User: The target is a bacterial 8-oxo-dGTP diphosphatase: MQIKRSLLLVVACALLDKDDRVLLAKRPPGKSMSGLWEFPGGKIEEAETPEESLIRELKEELGIHVQINDFLPLTFASHSYETFHLLMPFYICRHYKGIPQGQEGQNLKWIFINDLDKYPMPDADKPLVQVLKNFLL

The starting design is a 69-residue minibinder: MTKEEKRKLIRRGMHIANQALFKKFMKVLYLFEEHPEDEELAIAMEEEAAEDNAAKLAELEKQLEEVDQ

Folding the sequences together gives this model.
Amino acid sequence: MQIKRSLLLVVACALLDKDDRVLLAKRPPGKSMSGLWEFPGGKIEEAETPEESLIRELKEELGIHVQINDFLPLTFASHSYETFHLLMPFYICRHYKGIPQGQEGQNLKWIFINDLDKYPMPDADKPLVQVLKNFLL
Amino acid sequence: MTKEEKRKLIRRGMHIANQALFKKFMKVLYLFEEHPEDEELAIAMEEEAAEDNAAKLAELEKQLEEVDQ
């Protein structure tokens, strides 16, 4: 008997400032996966492209506005869990309107690319750090 | 060729490989959206593409490390 795995579609981006620092967000205490720093993003909802989902999530989480053409496709994260498989298109974004602020209680930090490995991150996000380093360096 | 020039060439190769992977995974995503009942097929397609690309990226990463030695 084979266990059927479901596919979970999520999207995330590396938001960059003028100095090529990367924005990470840490969930507030008392929530699932609290204490870990992650790239902004979330689940792709039905009838959304990954870019549309990112626009929605960045507005909801950070209060910033981006346009579809502001996203540069970079790679995908792929990670298998026991009952589901995560597939996450990953983008770079250098242009946005507004100043990022944690709209959902998360802490935000702008981190230089060579310091990213000092921050604990979800397993699915960890491989993206090296891809981002190789792209920026 | 200088070390810096070599690093830039290797990193460009990595970017090209990642762009190719991105395109393959977008096809998997679109197929799944059209046929959500076929989750196991979509996962198998993604895993095969990921394994093929990971070997290419690992080789380029090794080459980059060798430049720094």
């Amino acid at each position: 008997m084979q266990i059927k795995r479901s596919l979970l579609l999520v999207v995330a981006c590396a938001l960059l400032d003028k100095d090529d620092r990367v924005l990470l967000a840490k969930r507030p205490p008392g929530k699932s996966m609290s204490g870990l720093w992650e790239f902004p993003g979330g689940k792709i909802e039905e009838a959304e492209t990954p870019e549309e989902s990112l626009i929605r999530e960045l507005k909801e989480e950070l209060g910033i506005h981006v346009q579809i053409n502001d996203f540069l496709p970079l790679t995908f994260a792929s990670h298998s869990y026991e009952t589901f498989h995560l597939l996450m298109p990953f983008y770079i974004c250098r242009h946005y309107k507004g100043i990022p602020q944690g709209q959902e209680g998360q802490n935000l930090k702008w981190i230089f690319i060579n310091d990213l490995d000092k921050y604990p991150m979800p397993d699915a996000d960890k491989p993206l750090v090296q891809v981002l380093k190789n792209f920026l360096l | 060729m200088t070390k810096e020039e070599k690093r830039k060439l290797i990193r460009r190769g990595m970017h090209i490989a990642n762009q190719a992977l991105f395109k393959k995974f977008m096809k998997v995503l679109y197929l799944f959206e059209e046929h959500p009942e076929d989750e196991e097929l979509a996962i198998a397609m993604e895993e095969e593409a990921a394994e093929d690309n990971a070997a290419k990226l690992a080789e380029l990463e090794k080459q980059l490390e060798e430049v720094d030695q």

How does it sit on the target?

Advisor: Two binder helices lie across the target's strands. The first sets Phe22, Phe25, Met26, Leu29 and Phe32 against a largely hydrophobic surface that includes target Leu7, Leu9, Phe76 and Leu87. The second makes polar contacts around target Ser78 and His85. All structures and binding effects here come from computed models of the complex and their scoring, not from measurement.

User: What does swapping binder leucine 21 to alanine do?

Advisor: Leu21, in the first helix, only grazes target Thr75. Predicted affinity is far higher, and this variant becomes the template for further swaps. Ala21 merely brushes target Phe76, but binder Phe25 gains target Met88 and Pro89, and Phe76 trades binder Phe22 and Met26 for Ala50. The smaller side chain probably lets the helices settle more snugly.

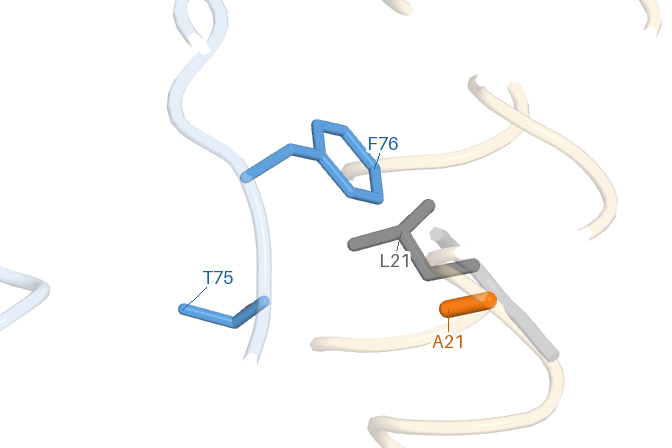
Leucine 21 to alanine, with the old side chain gray, the new one orange, and target Thr75 and Phe76 blue. The close-ups each come from a single predicted structure, whose polar contacts are dashed; the text goes by what most predictions agree on, which may be fewer bonds.

User: What about histidine 15 to arginine, phenylalanine 25 to glutamine, phenylalanine 32 to serine and glutamate 61 to leucine?

Advisor: His15 rests on target Phe135, Phe25 on target Phe76 and Leu87 through Pro89, and Phe32 on target Leu7. Glu61 skims target Gln130 and Asn134. The variant ranks far worse. Arg15 keeps its partner, but Gln25 holds only Phe76, Ser32 hardly reaches the target, and Leu61 has no lasting contact. Losing two aromatic rings from a hydrophobic surface is the likely cause, though no swap is isolated.

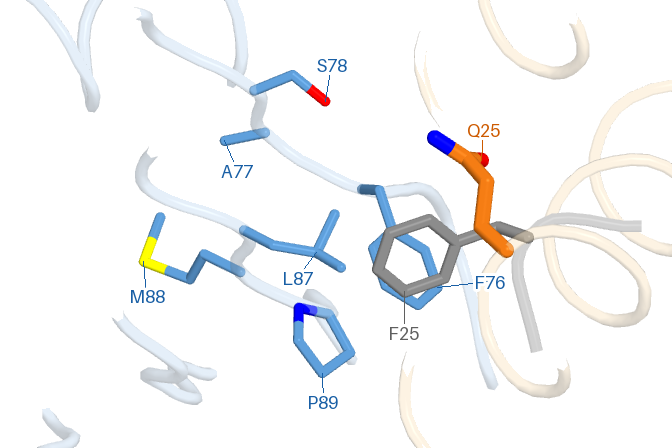
Phenylalanine 25 to glutamine, beside target Phe76, Leu87, Met88 and Pro89.

User: And isoleucine 43 to tryptophan with alanine 49 to valine?

Advisor: Both sit in the second helix, where Ile43 meets target Leu7 and His85, and Ala49 just reaches target Phe76. The pair is superior by the score and joins the template. Trp43 keeps the same partners, while Val49 now presses against Phe76. That added nonpolar contact may explain the gain, but the two swaps cannot be separated.

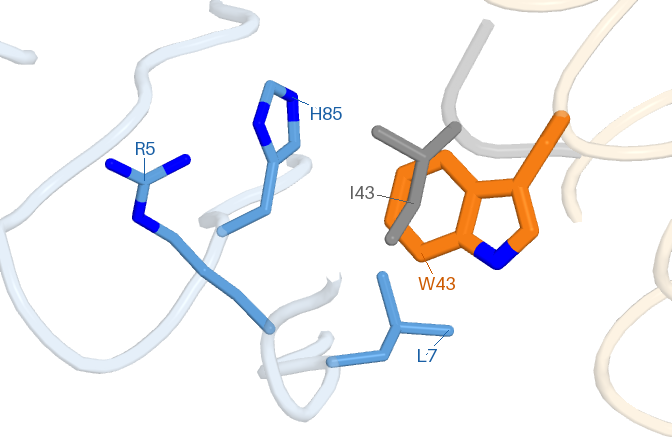
Isoleucine 43 to tryptophan, with target Arg5, Leu7 and His85.

User: How about glutamine 19 to methionine, alanine 21 to arginine, leucine 29 to lysine and glutamate 33 to glutamine?

Advisor: Gln19 lightly touches target Pro73 and Leu74, as Ala21 does target Phe76. Leu29 lies on target Leu87 and Pro89, and Glu33 on target Leu9. Predicted affinity is far lower, and the binder cannot be placed reliably. Plausibly, the long, charged side chains at 21 and 29 suit this nonpolar surface poorly.

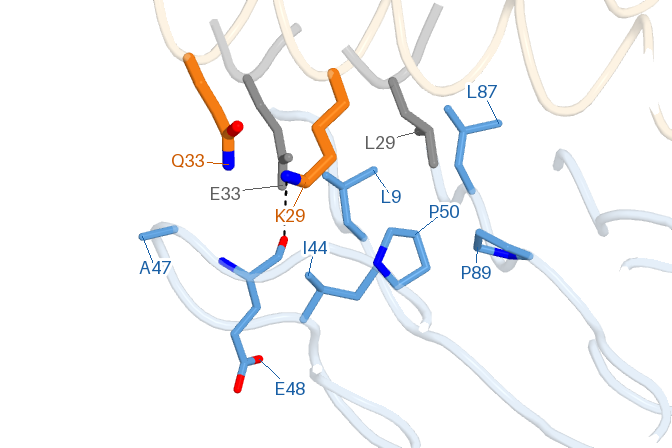
Leucine 29 to lysine and glutamate 33 to glutamine, near target Leu9, Pro50, Leu87 and Pro89.

User: What happens with methionine 14 to tryptophan and phenylalanine 32 to aspartate?

Advisor: Met14 leans on target Asn134, and Phe32 on target Leu7 and Leu87. These swaps are expected to hurt greatly, and no trustworthy binding arrangement emerges. A carboxylate among leucines, crowding by tryptophan, or both could be responsible.

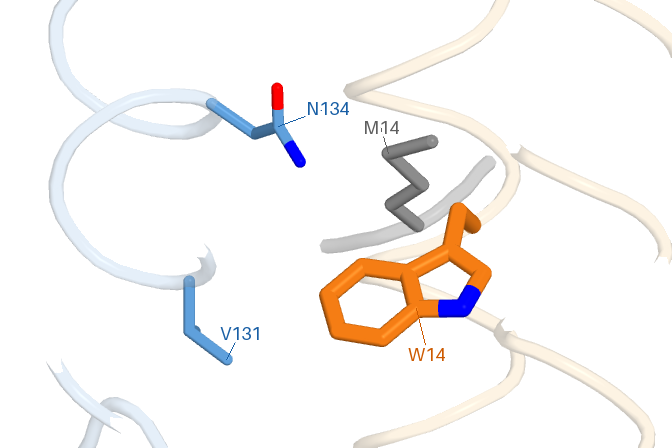
Methionine 14 to tryptophan, with the variant laid onto the earlier design's pose near target Val131 and Asn134.

User: And leucine 29 to tryptophan with glutamate 33 to glutamine?

Advisor: Leu29 contacts target Leu87 and Pro89, and Glu33 target Leu9. This variant ranks worse. Yet Trp29 adds target Leu9, Ile44 and Pro50, and Gln33 hydrogen-bonds to the backbone of target Glu48. The contacts do not explain the drop, though the large ring may fit awkwardly.

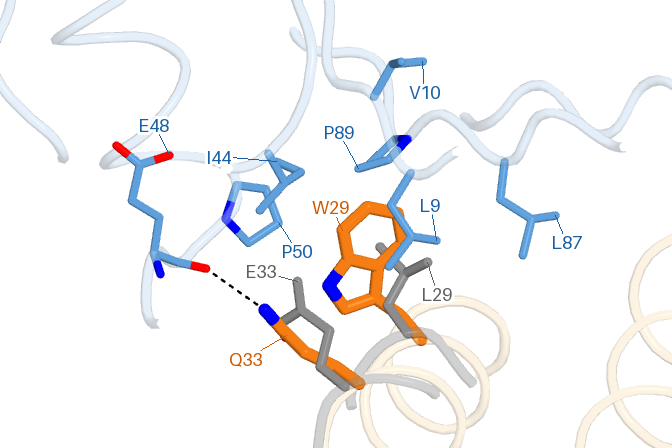
Leucine 29 to tryptophan and glutamate 33 to glutamine, among target Leu9, Ile44, Glu48 and Pro50.

User: What about phenylalanine 32 to alanine alone?

Advisor: The ring covers target Leu7 and Leu87. Without it, predicted affinity is lower. Ala32 only brushes target Leu7 and Leu9, and binder Asn18 loses its hydrogen bond to target Thr75. In this template, a methyl group seems to leave too much hydrophobic surface uncovered.

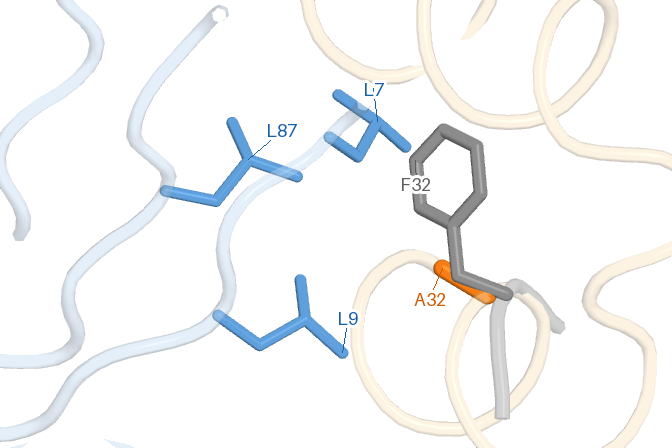
Phenylalanine 32 to alanine, beside target Leu7, Leu9 and Leu87.

User: How do arginine 11 to tyrosine and glutamate 61 to aspartate fare?

Advisor: Arg11 lies against target Asn134 and Leu137, while Glu61 grazes target Gln130 and Asn134. The variant is far inferior by the score. Tyr11 keeps both partners and Asp61 loses only faint contacts, so the contacts leave a drop this large unexplained.

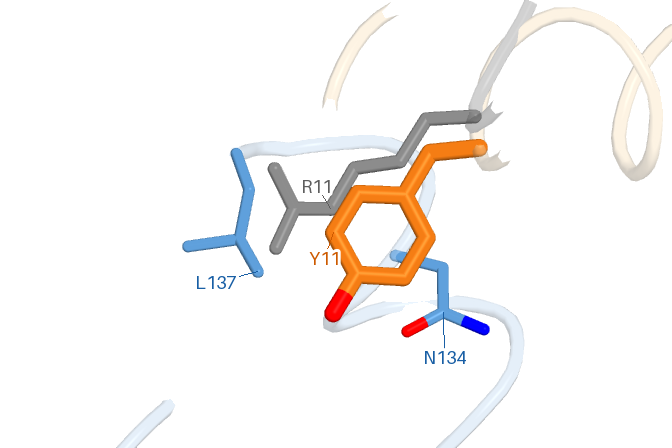
Arginine 11 to tyrosine, with target Asn134 and Leu137.

User: And arginine 7 to lysine?

Advisor: Arg7, early in the first helix, has no stable contact with the target. The ranking is about the same, so the template stays. Lys7 makes none either and keeps the positive charge, which probably explains why so little changes.

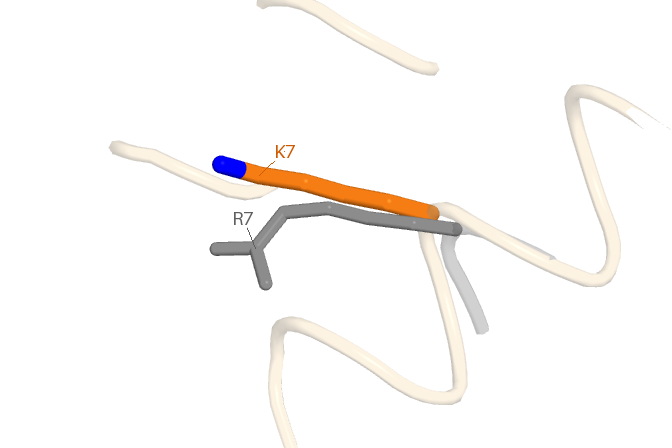
Arginine 7 to lysine, with no target residue close enough to draw.

User: What about phenylalanine 32 to alanine, glutamate 33 to methionine, tryptophan 43 to isoleucine and glutamate 46 to alanine?

Advisor: Phe32 touches target Leu7 and Leu87, Glu33 target Leu9, and Trp43 target Leu7 and His85. Glu46 hydrogen-bonds to target Ser78 and rests on Leu87. Predicted affinity is higher, and all four swaps enter the template.

Ala32 now meets Leu9, Met33 reaches target Pro50, Ile43 keeps both partners, and Ala46 stays on Leu87. Binder Leu29 shifts from Leu87 toward Leu9 and Pro50. Replacing two acidic residues beside hydrophobic surface may make the interface easier to bury, though no single swap can be credited. Ala32 ranks worse alone, so its cost is apparently removed or outweighed here.

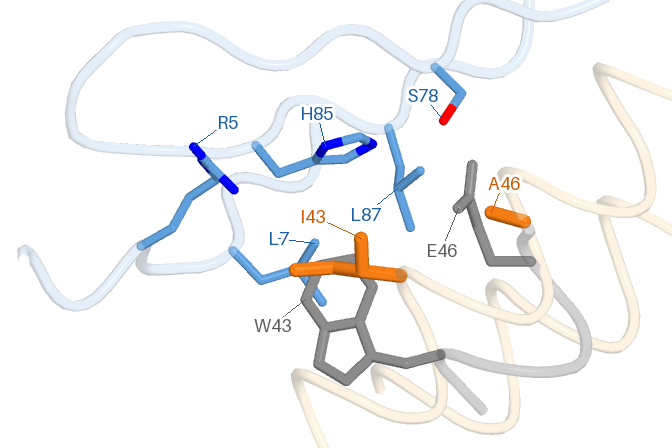
Tryptophan 43 to isoleucine and glutamate 46 to alanine, near target Leu7, Ser78, His85 and Leu87.

User: How about methionine 14 to glutamine, glutamine 19 to histidine, phenylalanine 25 to histidine and glutamate 47 to threonine?

Advisor: Met14 touches target Asn134, and Gln19 hydrogen-bonds to the backbone of target Pro73. Phe25 spans target Phe76 and Leu87 through Pro89, while Glu47 hydrogen-bonds to target Ser78 and leans on target His85. The combination is expected to hurt. His25 keeps only Phe76 and Leu87, His19 disengages, and Gln14 and Thr47 make only faint contact. The smaller, more polar ring at 25 is a reasonable suspect among several.

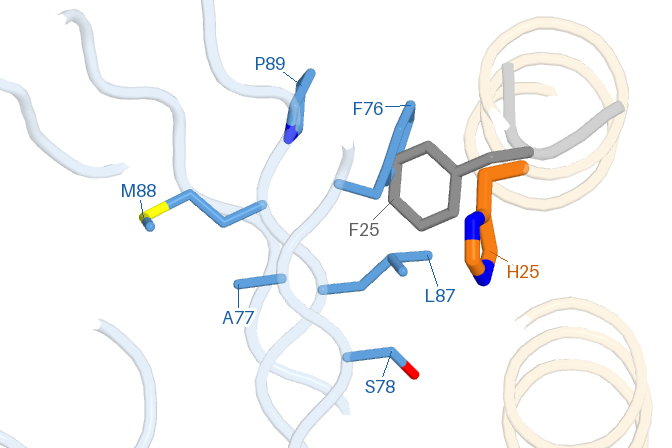
Phenylalanine 25 to histidine, beside target Phe76, Leu87, Met88 and Pro89.

User: And histidine 15 to serine with glutamine 19 to phenylalanine?

Advisor: His15 sits on target Phe135, and Gln19 bonds to target Pro73's backbone. Predicted affinity is essentially unchanged, and neither swap is kept. Ser15 scarcely reaches Phe135, while Phe19 lies against Pro73. Either the old contacts matter little or the new one offsets their loss.

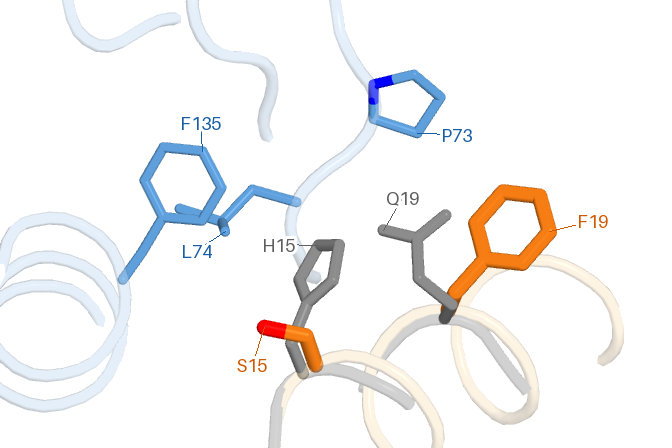
Glutamine 19 to phenylalanine and histidine 15 to serine, with target Pro73, Leu74 and Phe135.

User: What of glutamine 19 to tryptophan, alanine 32 to tyrosine, alanine 42 to leucine and isoleucine 43 to leucine?

Advisor: Gln19 has its bond to target Pro73, Ala32 touches target Leu9, Ala42 grazes target Leu7, and Ile43 meets target Leu7 and His85. This variant is inferior by the score. Trp19 rests on Pro73, Tyr32 on Leu7 and Leu9, and Leu42 on target Leu7 and Leu87. However, Leu43 loses Leu7, and binder Leu29 loses target Pro50. Added bulk around Leu7 may displace contacts that fit better.

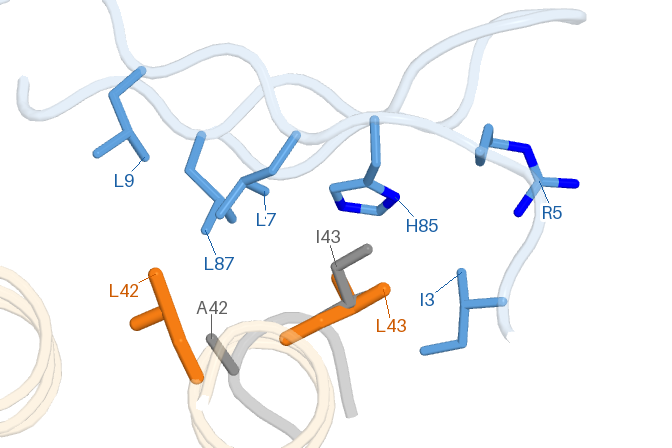
Isoleucine 43 to leucine and alanine 42 to leucine, near target Leu7, His85 and Leu87.

User: And glutamine 19 to methionine with glutamate 47 to serine?

Advisor: Gln19 bonds to target Pro73, and Glu47 engages target Ser78 and His85. The variant ranks about level with the template, which stays. Met19 lies on Pro73, and Ser47 only skims Ser78 and His85. Both hydrogen bonds disappear, suggesting they add little, perhaps because water competes for them.

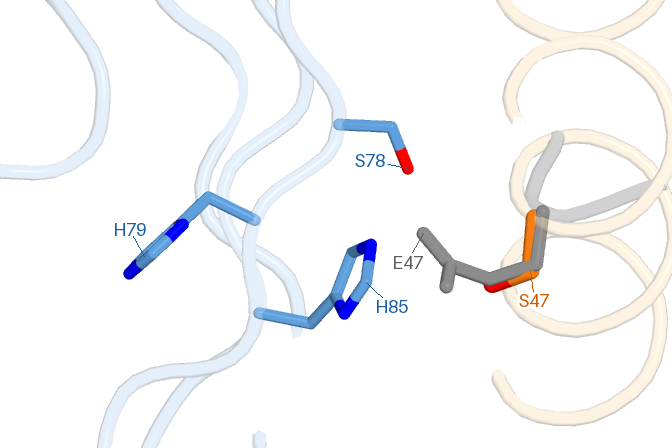
Glutamate 47 to serine, beside target Ser78, His79 and His85.

User: What does aspartate 52 to glutamate do?

Advisor: Asp52, in the second helix, has no persistent target partner. The swap is expected to be neutral and is not carried forward. Glu52 also stays clear and has the same charge, so the interface presumably feels little difference.

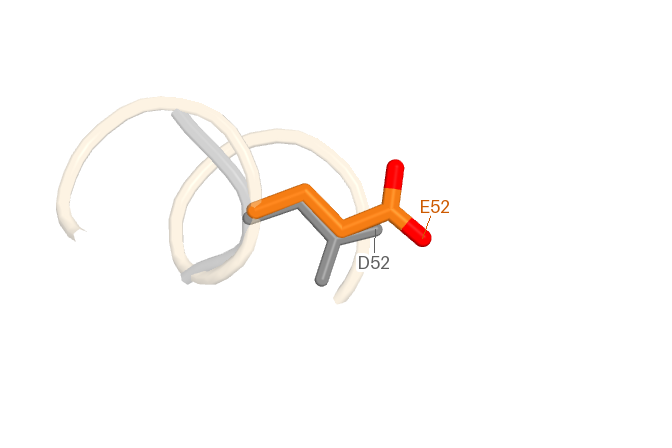
Aspartate 52 to glutamate, with no target residue near enough to show.

User: How about glutamine 19 to arginine?

Advisor: Gln19 hydrogen-bonds to target Pro73's backbone. Predicted affinity hardly moves, and the template keeps glutamine. Arg19 lies against Pro73 instead, so this position seems to accept quite different side chains.

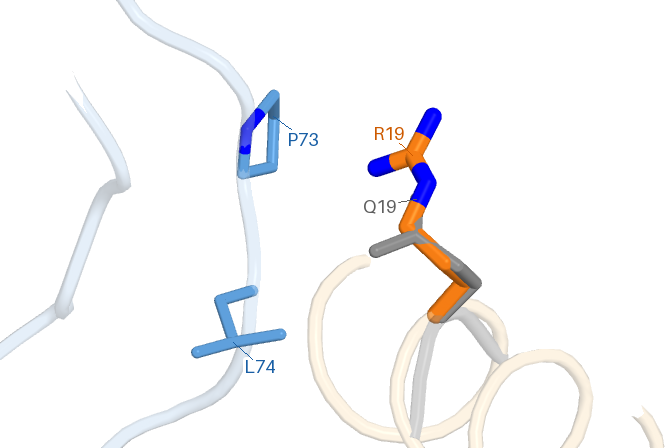
Glutamine 19 to arginine, with target Pro73 and Leu74.

User: And asparagine 18 to methionine?

Advisor: Asn18 lightly touches target Leu74, Thr75 and Val131. The swap ranks worse. Met18 presses on Thr75 and Val131, but binder Arg11 and Met14 lose target Asn134, and Arg11 also loses target Leu137. The longer side chain may prop that end of the helix away.

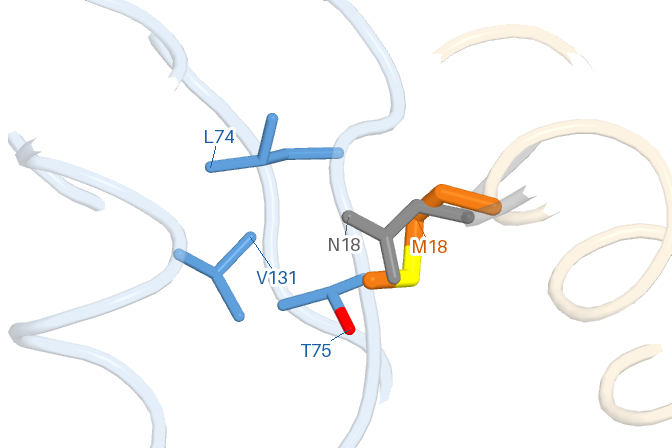
Asparagine 18 to methionine, among target Leu74, Thr75 and Val131.

User: What about phenylalanine 25 to proline with leucine 29 to phenylalanine?

Advisor: Phe25 covers target Phe76 and Leu87 through Pro89, and Leu29 meets target Leu9, Pro50 and Pro89. Predicted affinity is far lower, with no dependable placement of the binder. Proline removes the aromatic ring and probably distorts the helix, while Phe29 may add crowding.

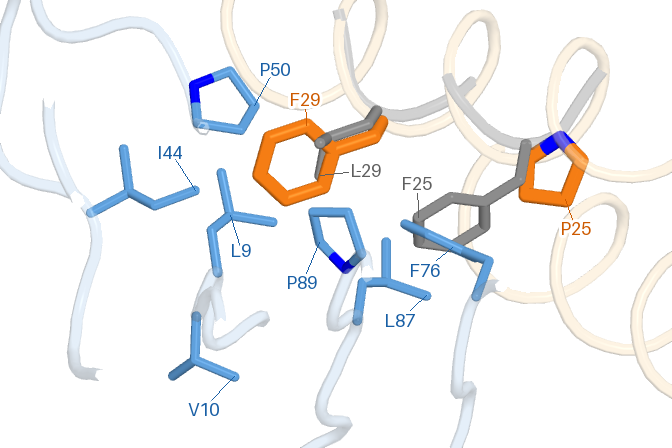
Leucine 29 to phenylalanine and phenylalanine 25 to proline, near target Leu9, Pro50, Phe76 and Pro89.

User: Which design ranks best overall?

Advisor: It is the template carrying Ala21, Ala32, Met33, Ala46 and Val49: MTKEEKRKLIRRGMHIANQAAFKKFMKVLYLAMEHPEDEELAIAMAEEVAEDNAAKLAELEKQLEEVDQ

It ranks far better than the start, and its interface is predicted with confidence.

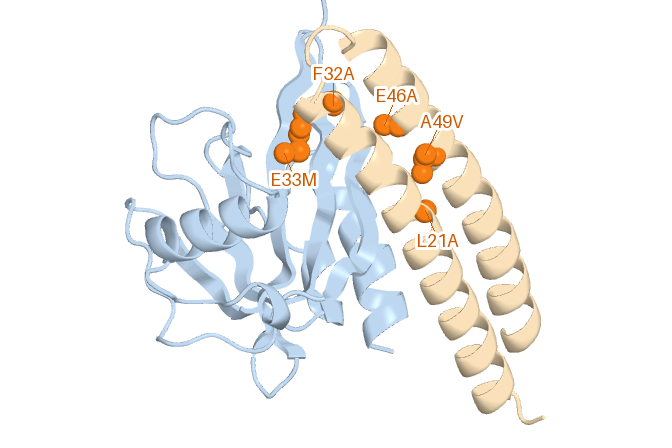
The whole final complex, with the target pale blue, the binder pale orange, and side chains that differ from the start as orange spheres.

User: So what does this target want from a binder?

Advisor: The predictions favor a closely fitting hydrophobic face. Binder Phe22, Phe25, Met26 and Leu29 form its center around target Pro89, with nonpolar Met33 on target Pro50. From the second helix, Ile43, Ala46 and Val49 cover target Leu7, His85, Leu87 and Phe76. A small residue at binder position 21 has the clearest support, while the best size at 32 seems to depend on its neighbors.

The predictions also favor keeping binder Arg11 and Met14 against target Asn134, with asparagine rather than methionine at 18. Binder position 19 is permissive, and 7 and 52 accept conservative swaps. They disfavor polar residues or proline at 25, charge at 21, 29 or 32, and extra bulk at 29 or around target Leu7, though that evidence comes from combined swaps.